User: The target is a DUF1416 domain-containing protein from Actinomycetes, possibly just one domain of it: MITGRVVDSSGATVGGAFVRLLDSSDEFTAEVVASATGDFRFFAAPGAWKVRALSSAGNGDAVVTPSGAGLHEVDIKVA

The starting binder is an antibody Fv: VH: QVQLQQSGAELVKPGASVKLSCKASGYTFIIYEIYWVKQRPGQGLEWIGEIYPIFGNTNFNEKFKSKATLTVDKSSSTAYMQLSSLTSEDSAVYYCTRGGRRDYWGQGTLVTVSA VL: DIQMTQSPASLSVSVGETVTITCRASENILNFLAWYQQKQGKSPQLLVYAGSNLADGVPSRFSGSGSGTQYSLKINSLQSEDFGSYYCQHKLGLPYTFGGGTKLEIK

Folding the sequences together gives this model.
Amino acid sequence: MITGRVVDSSGATVGGAFVRLLDSSDEFTAEVVASATGDFRFFAAPGAWKVRALSSAGNGDAVVTPSGAGLHEVDIKVA
Amino acid sequence: QVQLQQSGAELVKPGASVKLSCKASGYTFIIYEIYWVKQRPGQGLEWIGEIYPIFGNTNFNEKFKSKATLTVDKSSSTAYMQLSSLTSEDSAVYYCTRGGRRDYWGQGTLVTVSA
Amino acid sequence: DIQMTQSPASLSVSVGETVTITCRASENILNFLAWYQQKQGKSPQLLVYAGSNLADGVPSRFSGSGSGTQYSLKINSLQSEDFGSYYCQHKLGLPYTFGGGTKLEIK
Repeated sequence: MITGRVVDSSGATVGGAFVRLLDSSDEFTAEVVASATGDFRFFAAPGAWKVRALSSAGNGDAVVTPSGAGLHEVDIKVA
Repeated sequence: QVQLQQSGAELVKPGASVKLSCKASGYTFIIYEIYWVKQRPGQGLEWIGEIYPIFGNTNFNEKFKSKATLTVDKSSSTAYMQLSSLTSEDSAVYYCTRGGRRDYWGQGTLVTVSA
Repeated sequence: DIQMTQSPASLSVSVGETVTITCRASENILNFLAWYQQKQGKSPQLLVYAGSNLADGVPSRFSGSGSGTQYSLKINSLQSEDFGSYYCQHKLGLPYTFGGGTKLEIK
């Protein structure tokens, strides 16, 4: 499982961002709306993924490489 | 079925500005970002930047940050790139391409900056 | 920025030969790599995505391989329509830089 929060440049949480899970072809696999506190989660197979957040406060992405089962945390800073 | 139709060739003078268009069809415009790519004659490809139509977010290659301005018109499904303070180094073909796998490219717009 | 070093810059070969073009990334790009073909006067067209997957309609004589910082495009039994320019591009993070290109010419 990939989890995390969307935060702004000050570190404050950003709710309601559109968050996408992208494979290595840059094609989206899933999309969720982050919670009011900026929380998101995806179920993903092991491998390299890009998580991208879009909001009116900005956009950003991060790479996560889950190697197996368990919780893999990544925060996305939007600017 | 997906198409990116770019505006026609431009002949402009140094110091001027030009605005290029890229009209998208065959998909839901706000789902994918639009990338812009520069190719000078006989040279390689350079990634300029991108725009996400849903909120208008942009990201740039730092090299082009002060040169290019990206906008969209969601009602016409059209992306625009304005190039400012033109010099001979800006003479190139400029492509738009859709995000995702980048299976879809516009036909390119030739910009010629001539003193 | 991630730098993409592509080689060779040009190659003169005959129909039927096998060609390998390489890209080296300045850091691990985790298979976030695409290969494009550009025929003279045309827009680039996607050949390979995610390091090794052929785009729709691409002949099986094309193959992509590699991992980490080293990636290759191989063309087996080269055909006359394969002449043109080839570019790699990483898509890991901004900016999405291209390799310098390889011009493939008839010998």

Where do they meet?

Model: H: and L: mark the heavy and light chains, target residues have no prefix, and numbering is sequential along each chain. The heavy chain covers a strand surface bearing Phe18, Arg20, Arg52 and Leu54, while the light chain lies over Ala48, Lys50 and Val63. Both touch the acidic loop from Asp23 to Phe28. All structures and binding effects here come from computation rather than experiment.

User: What do H:p.Ile54Gly and H:p.Asn57Gln do together?

Model: In CDR-H2, H:Ile54 rests against Phe18, while H:Asn57 hydrogen-bonds to the Ser55 backbone and touches Asn59. The variant is predicted to bind far more weakly, so the start remains the incumbent, the best design so far. No reliable pose emerges. Lost hydrophobic contact or an overlong amide could be responsible.

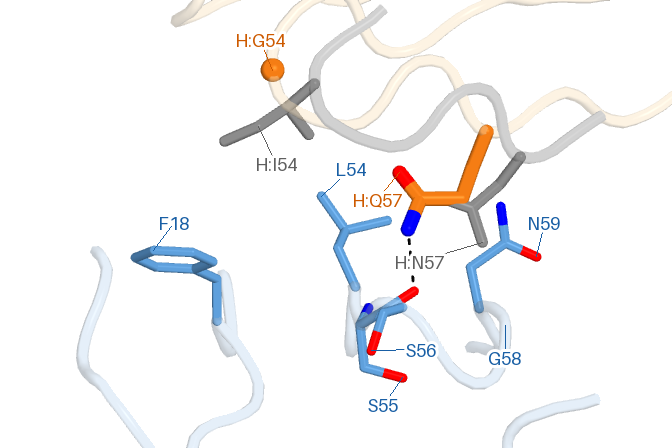
H:p.Ile54Gly and H:p.Asn57Gln near Phe18, Ser55 and Asn59, with old side chains gray, new ones orange and target residues blue. Dashes in these pictures mark polar contacts in a single prediction; a bond that most other predictions lack is treated as absent in the text.

User: What about H:p.Glu33Tyr with H:p.Gly100Asn?

Model: H:Glu33 in CDR-H1 forms a salt bridge with Arg52 but sits near the like-charged Asp26. H:Gly100 in CDR-H3 only grazes Ser25, Asp26 and Glu27. The pair brings a large predicted loss and is dropped. The complex cannot be modelled with confidence. Losing the salt bridge may outweigh any relief of repulsion, though neither mutation is isolated.

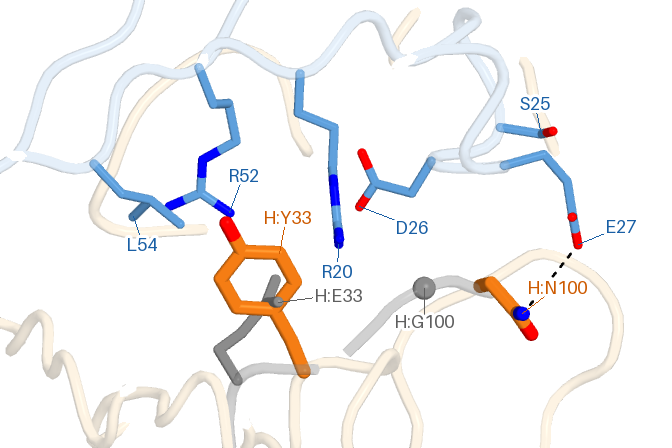
H:p.Glu33Tyr and H:p.Gly100Asn beside Arg20, Asp26 and Arg52.

User: How does L:p.Leu92Trp fare?

Model: L:Leu92 in CDR-L3 leans on Val63. This variant is predicted to bind more weakly, and the incumbent stays. Tryptophan reaches Ala48 as well as Val63, but H:Tyr32 loses its packing against Glu27, and L:Phe32 against Trp49. In this setting, the larger ring may unsettle other contacts.

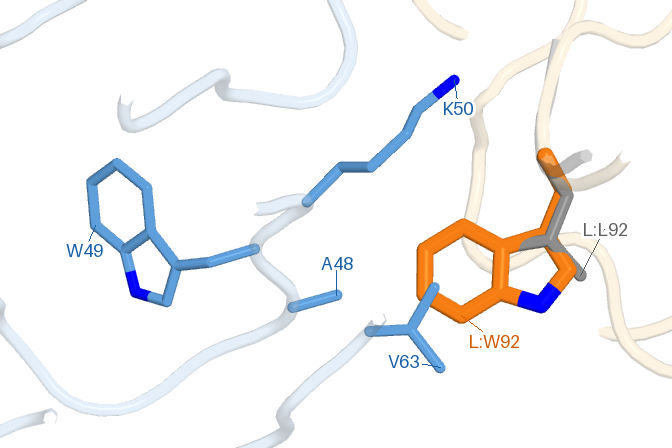
L:p.Leu92Trp with Ala48, Trp49, Lys50 and Val63.

User: And L:p.Gly93Tyr?

Model: L:Gly93, also in CDR-L3, has no lasting contact with the target. The mutation gives a predicted gain and enters the incumbent. Tyrosine lies against Val63, and the L:Leu92 backbone gains a hydrogen bond to Lys50. The ring probably covers hydrophobic surface, and replacing glycine may steady the loop.

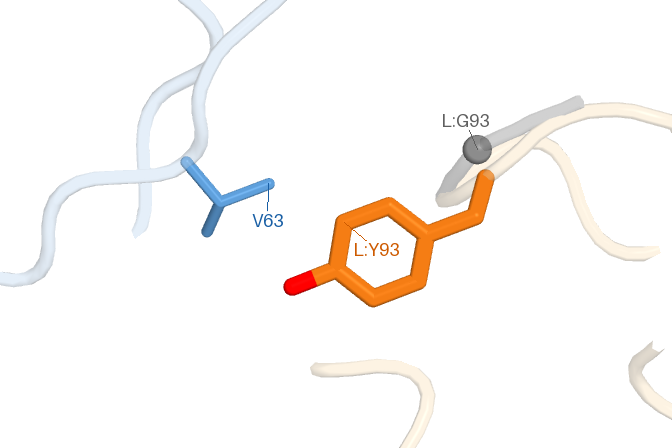
L:p.Gly93Tyr beside Val63.

User: What does L:p.Leu92Phe do on that background?

Model: L:Leu92 now touches Val63 and bonds to Lys50 through its backbone. Predicted binding is weaker, so leucine stays. Phenylalanine keeps both contacts, and L:Tyr93 adds packing on Ala62 and a hydrogen bond to the Val63 backbone, but L:Phe32 leaves Asp23. These contacts do not clearly explain the loss.

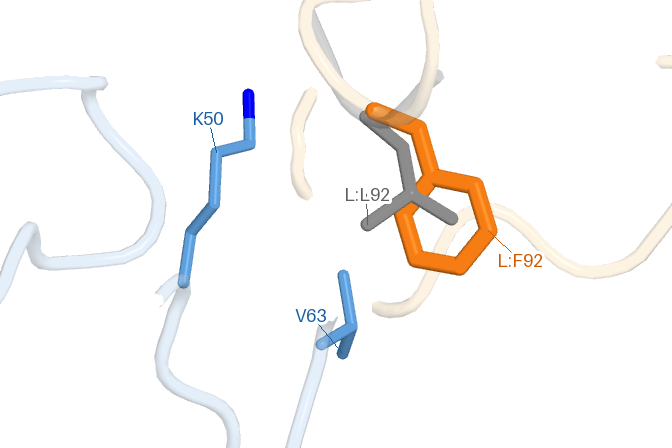
L:p.Leu92Phe with Lys50 and Val63.

User: And L:p.Leu92Trp, with L:Tyr93 present?

Model: Leucine starts with those same Val63 and Lys50 contacts. The result is a predicted loss, leaving the incumbent unchanged. Tryptophan retains both and also presses against Lys50. H:Asn57 gains a hydrogen bond to the Gly58 backbone and L:Lys91 a salt bridge to Asp26, while H:Tyr32 again loses its packing against Glu27. That distant change may reflect an unfavorable shift of the whole Fv.

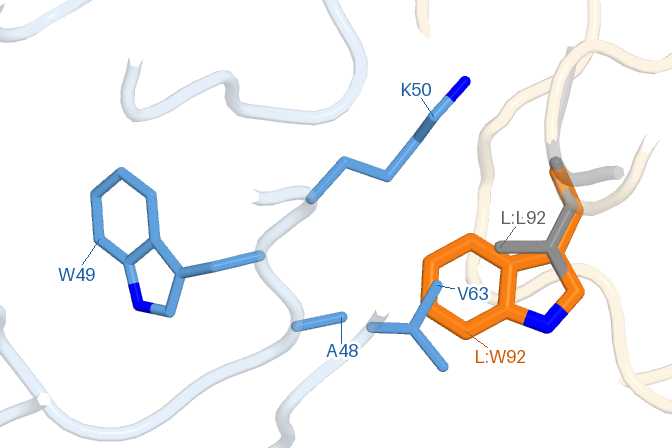
L:p.Leu92Trp among Ala48, Trp49, Lys50 and Val63.

User: What happens with L:p.Tyr49Trp?

Model: L:Tyr49 is a framework residue resting on Ser25. The variant is predicted to bind more weakly and is set aside. Tryptophan still meets Ser25, but L:Ala50 no longer does, suggesting that the wider ring crowds its neighbor off the loop.

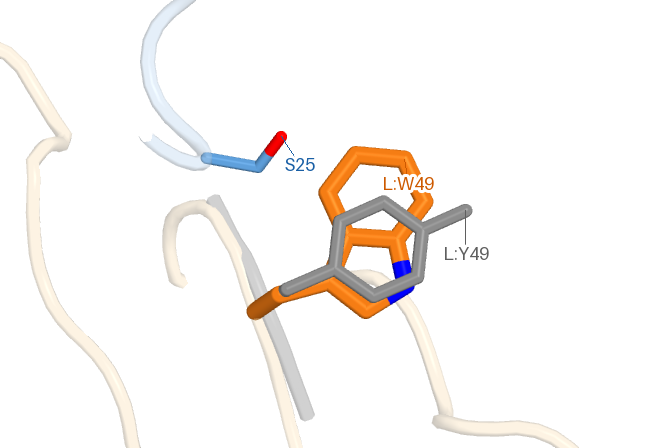
L:p.Tyr49Trp next to Ser25.

User: What about H:p.Asn57Ser with H:p.Gly100Tyr?

Model: H:Asn57 bonds to the Ser55 backbone and touches Asn59, while H:Gly100 hardly reaches the acidic loop. This variant is predicted to bind more tightly, and both mutations are carried forward.

Serine keeps the Ser55 bond, touches Gly58 and hydrogen-bonds to Asn59 through both backbone and side chain. Tyrosine hydrogen-bonds to Arg20 and nestles against Leu22, Asp26 and Phe28. H:Glu33 gains a salt bridge to Arg20 and contact with Leu54, and is no longer close to Asp26. H:Glu50 pairs with Arg52, though H:Tyr32 lets go of Glu27. The heavy chain seems to settle with better charge pairing, but neither mutation can take the credit alone.

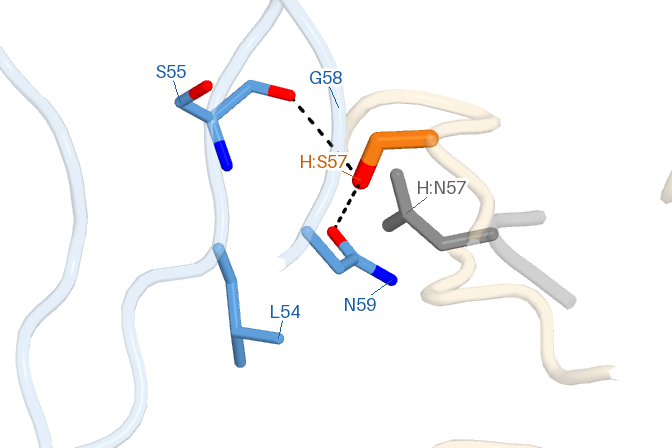
H:p.Asn57Ser with Ser55, Gly58 and Asn59.

User: How does H:p.Tyr100Trp compare?

Model: H:Tyr100 bonds to Arg20 and contacts Leu22, Asp26 and Phe28. The predicted loss is large, so tyrosine stays. Tryptophan bonds to the Asp26 backbone and touches Glu27 and Phe28, giving up Arg20 and Leu22. L:Ala50 regains Ser25, but H:Arg101 loses its backbone bond with Asp26. This site probably suits the shape and hydroxyl of tyrosine more than sheer aromatic bulk.

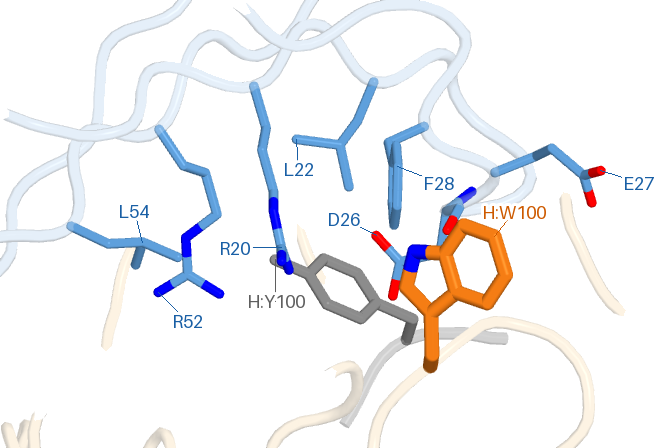
H:p.Tyr100Trp amid Arg20, Leu22, Asp26, Glu27 and Phe28.

User: What does L:p.Leu92Trp do in the current incumbent?

Model: Here L:Leu92 touches only Val63. The variant is predicted to bind more tightly and becomes the incumbent. Tryptophan spans Ala48 and Val63, L:Tyr93 regains Val63, and H:Tyr100 adds Arg52, while L:Phe32 loses Lys50.

The same mutation thus has opposite effects on different backgrounds. Both earlier tryptophan variants lose the packing of H:Tyr32 on Glu27, which this background already lacks, so the altered heavy chain may accommodate the ring at less cost.

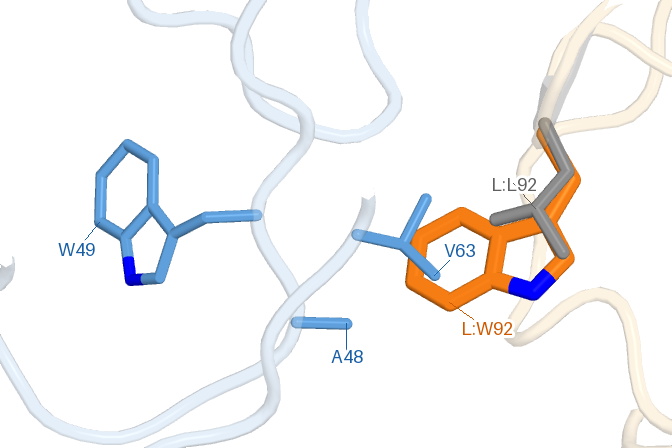
L:p.Leu92Trp with Ala48, Trp49 and Val63.

User: And H:p.Ser57Asn with H:p.Arg102Leu?

Model: H:Ser57 bonds to Ser55 and Asn59 and touches Gly58. H:Arg102 in CDR-H3, initially paired with Asp26, now just brushes Glu27. Predicted binding is far weaker, and neither mutation is kept. There is no dependable pose to inspect. Disturbing the serine's bonds or removing a positive charge near the acidic loop could each contribute.

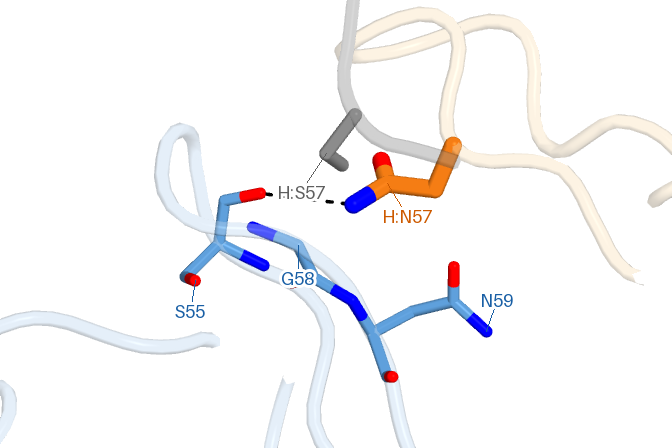
H:p.Ser57Asn near Ser55, Gly58 and Asn59.

User: What about H:p.Glu33Ser with H:p.Tyr100Gly?

Model: H:Glu33 bridges to Arg20 and Arg52 and touches Leu54. H:Tyr100 contacts both arginines, plus Leu22, Asp26 and Phe28. A large predicted loss follows, and the incumbent stands. The variant cannot be placed confidently, plausibly because two central partners for the arginines disappear at once.

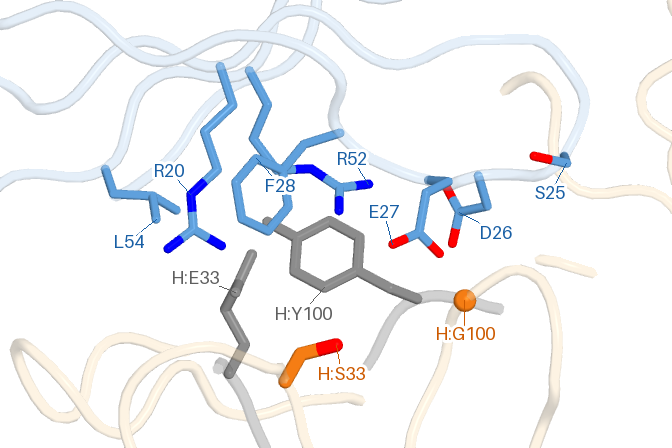
H:p.Glu33Ser and H:p.Tyr100Gly with Arg20, Asp26, Phe28 and Arg52.

User: How do H:p.Phe55Trp and L:p.Tyr93Asn fare?

Model: H:Phe55 in CDR-H2 covers Phe18, Leu54, Ser55 and Ser56, and L:Tyr93 covers Val63. The variant is predicted to bind more weakly and is discarded. Tryptophan keeps the same partners and L:Phe32 recovers Lys50, but asparagine scarcely reaches Asp61 or Val63. Uncovering Val63 is a plausible cause, though a cost from tryptophan cannot be excluded.

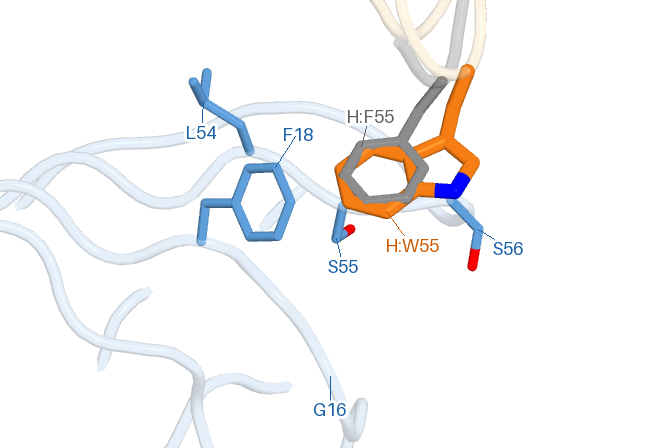
H:p.Phe55Trp against Phe18, Leu54, Ser55 and Ser56.

User: What does H:p.Arg101Asn do?

Model: H:Arg101 in CDR-H3 lies along Ser25, Asp26 and Glu27. Its side chain bonds to the Ser25 backbone, and its own backbone to that of Asp26. The mutation causes a large predicted loss, so arginine remains. Asparagine keeps the Asp26 bond and some packing but loses the Ser25 bond and Glu27. Contacts gained by H:Ile31 with Phe28 and L:Phe32 with Lys50 do not compensate. Arginine's reach and positive charge likely both suit this loop.

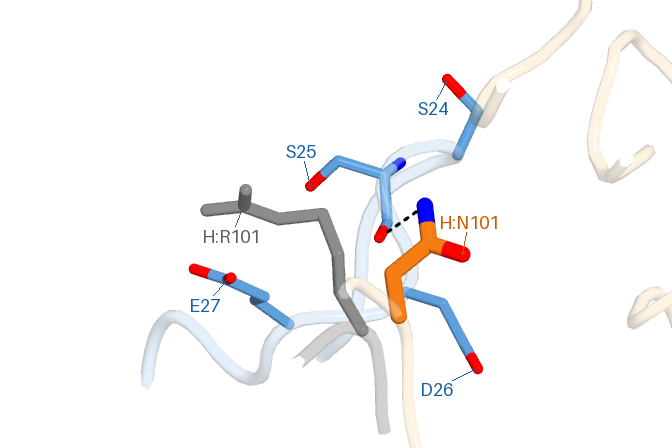
H:p.Arg101Asn along Ser25, Asp26 and Glu27.

User: And L:p.Leu30His?

Model: L:Leu30 in CDR-L1 touches Ala48. Predicted binding is essentially unchanged, and leucine is retained. Histidine contacts Ala48 and Thr65, and L:Phe32 recovers Lys50, while H:Arg101 loses its Ser25 bond. These changes may roughly cancel.

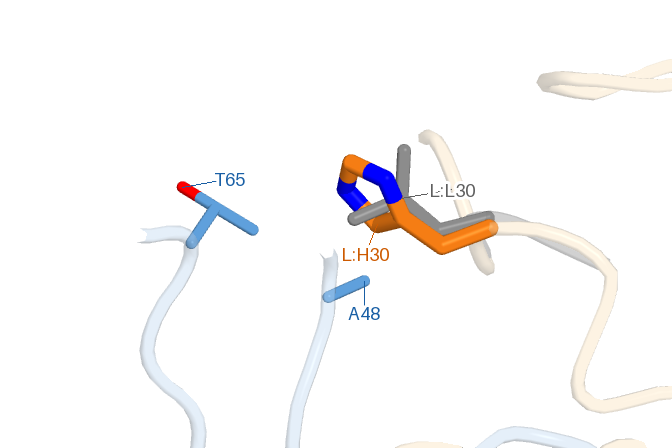
L:p.Leu30His beside Ala48 and Thr65.

User: Which design is best overall?

Model: The incumbent carrying H:p.Asn57Ser, H:p.Gly100Tyr, L:p.Leu92Trp and L:p.Gly93Tyr has a confidently modelled interface and is predicted to bind far more tightly than the start: VH: QVQLQQSGAELVKPGASVKLSCKASGYTFIIYEIYWVKQRPGQGLEWIGEIYPIFGSTNFNEKFKSKATLTVDKSSSTAYMQLSSLTSEDSAVYYCTRGYRRDYWGQGTLVTVSA VL: DIQMTQSPASLSVSVGETVTITCRASENILNFLAWYQQKQGKSPQLLVYAGSNLADGVPSRFSGSGSGTQYSLKINSLQSEDFGSYYCQHKWYLPYTFGGGTKLEIK

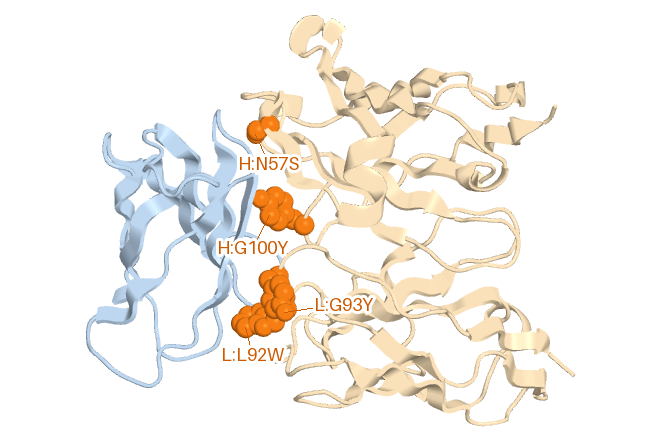
The whole final complex, with the target pale blue, the binder pale orange and side chains that differ from the start as orange spheres.

User: What does this target want from a binder?

Model: The predictions favor acidic side chains at H:33 and H:50 facing the Arg20 and Arg52 patch, with tyrosine at H:100 linking it to Leu22 and Phe28. Along the acidic loop they favor long, positive residues, H:Arg101 and L:Lys91, while L:Tyr96 hydrogen-bonds to Lys50, Arg52 and Asp61. H:Tyr52, H:Ile54 and H:Phe55 give hydrophobic cover around Phe18 and Leu54, and a small polar serine at H:57 fits beside Asn59. Over Val63, they favor tyrosine at L:93, and tryptophan at L:92 only once H:Ser57 and H:Tyr100 are present.

They argue against tryptophan at H:100 or L:49 and asparagine at H:101. Replacing H:Glu33 or stripping H:Ile54 also looks risky, although that evidence comes only from paired mutations.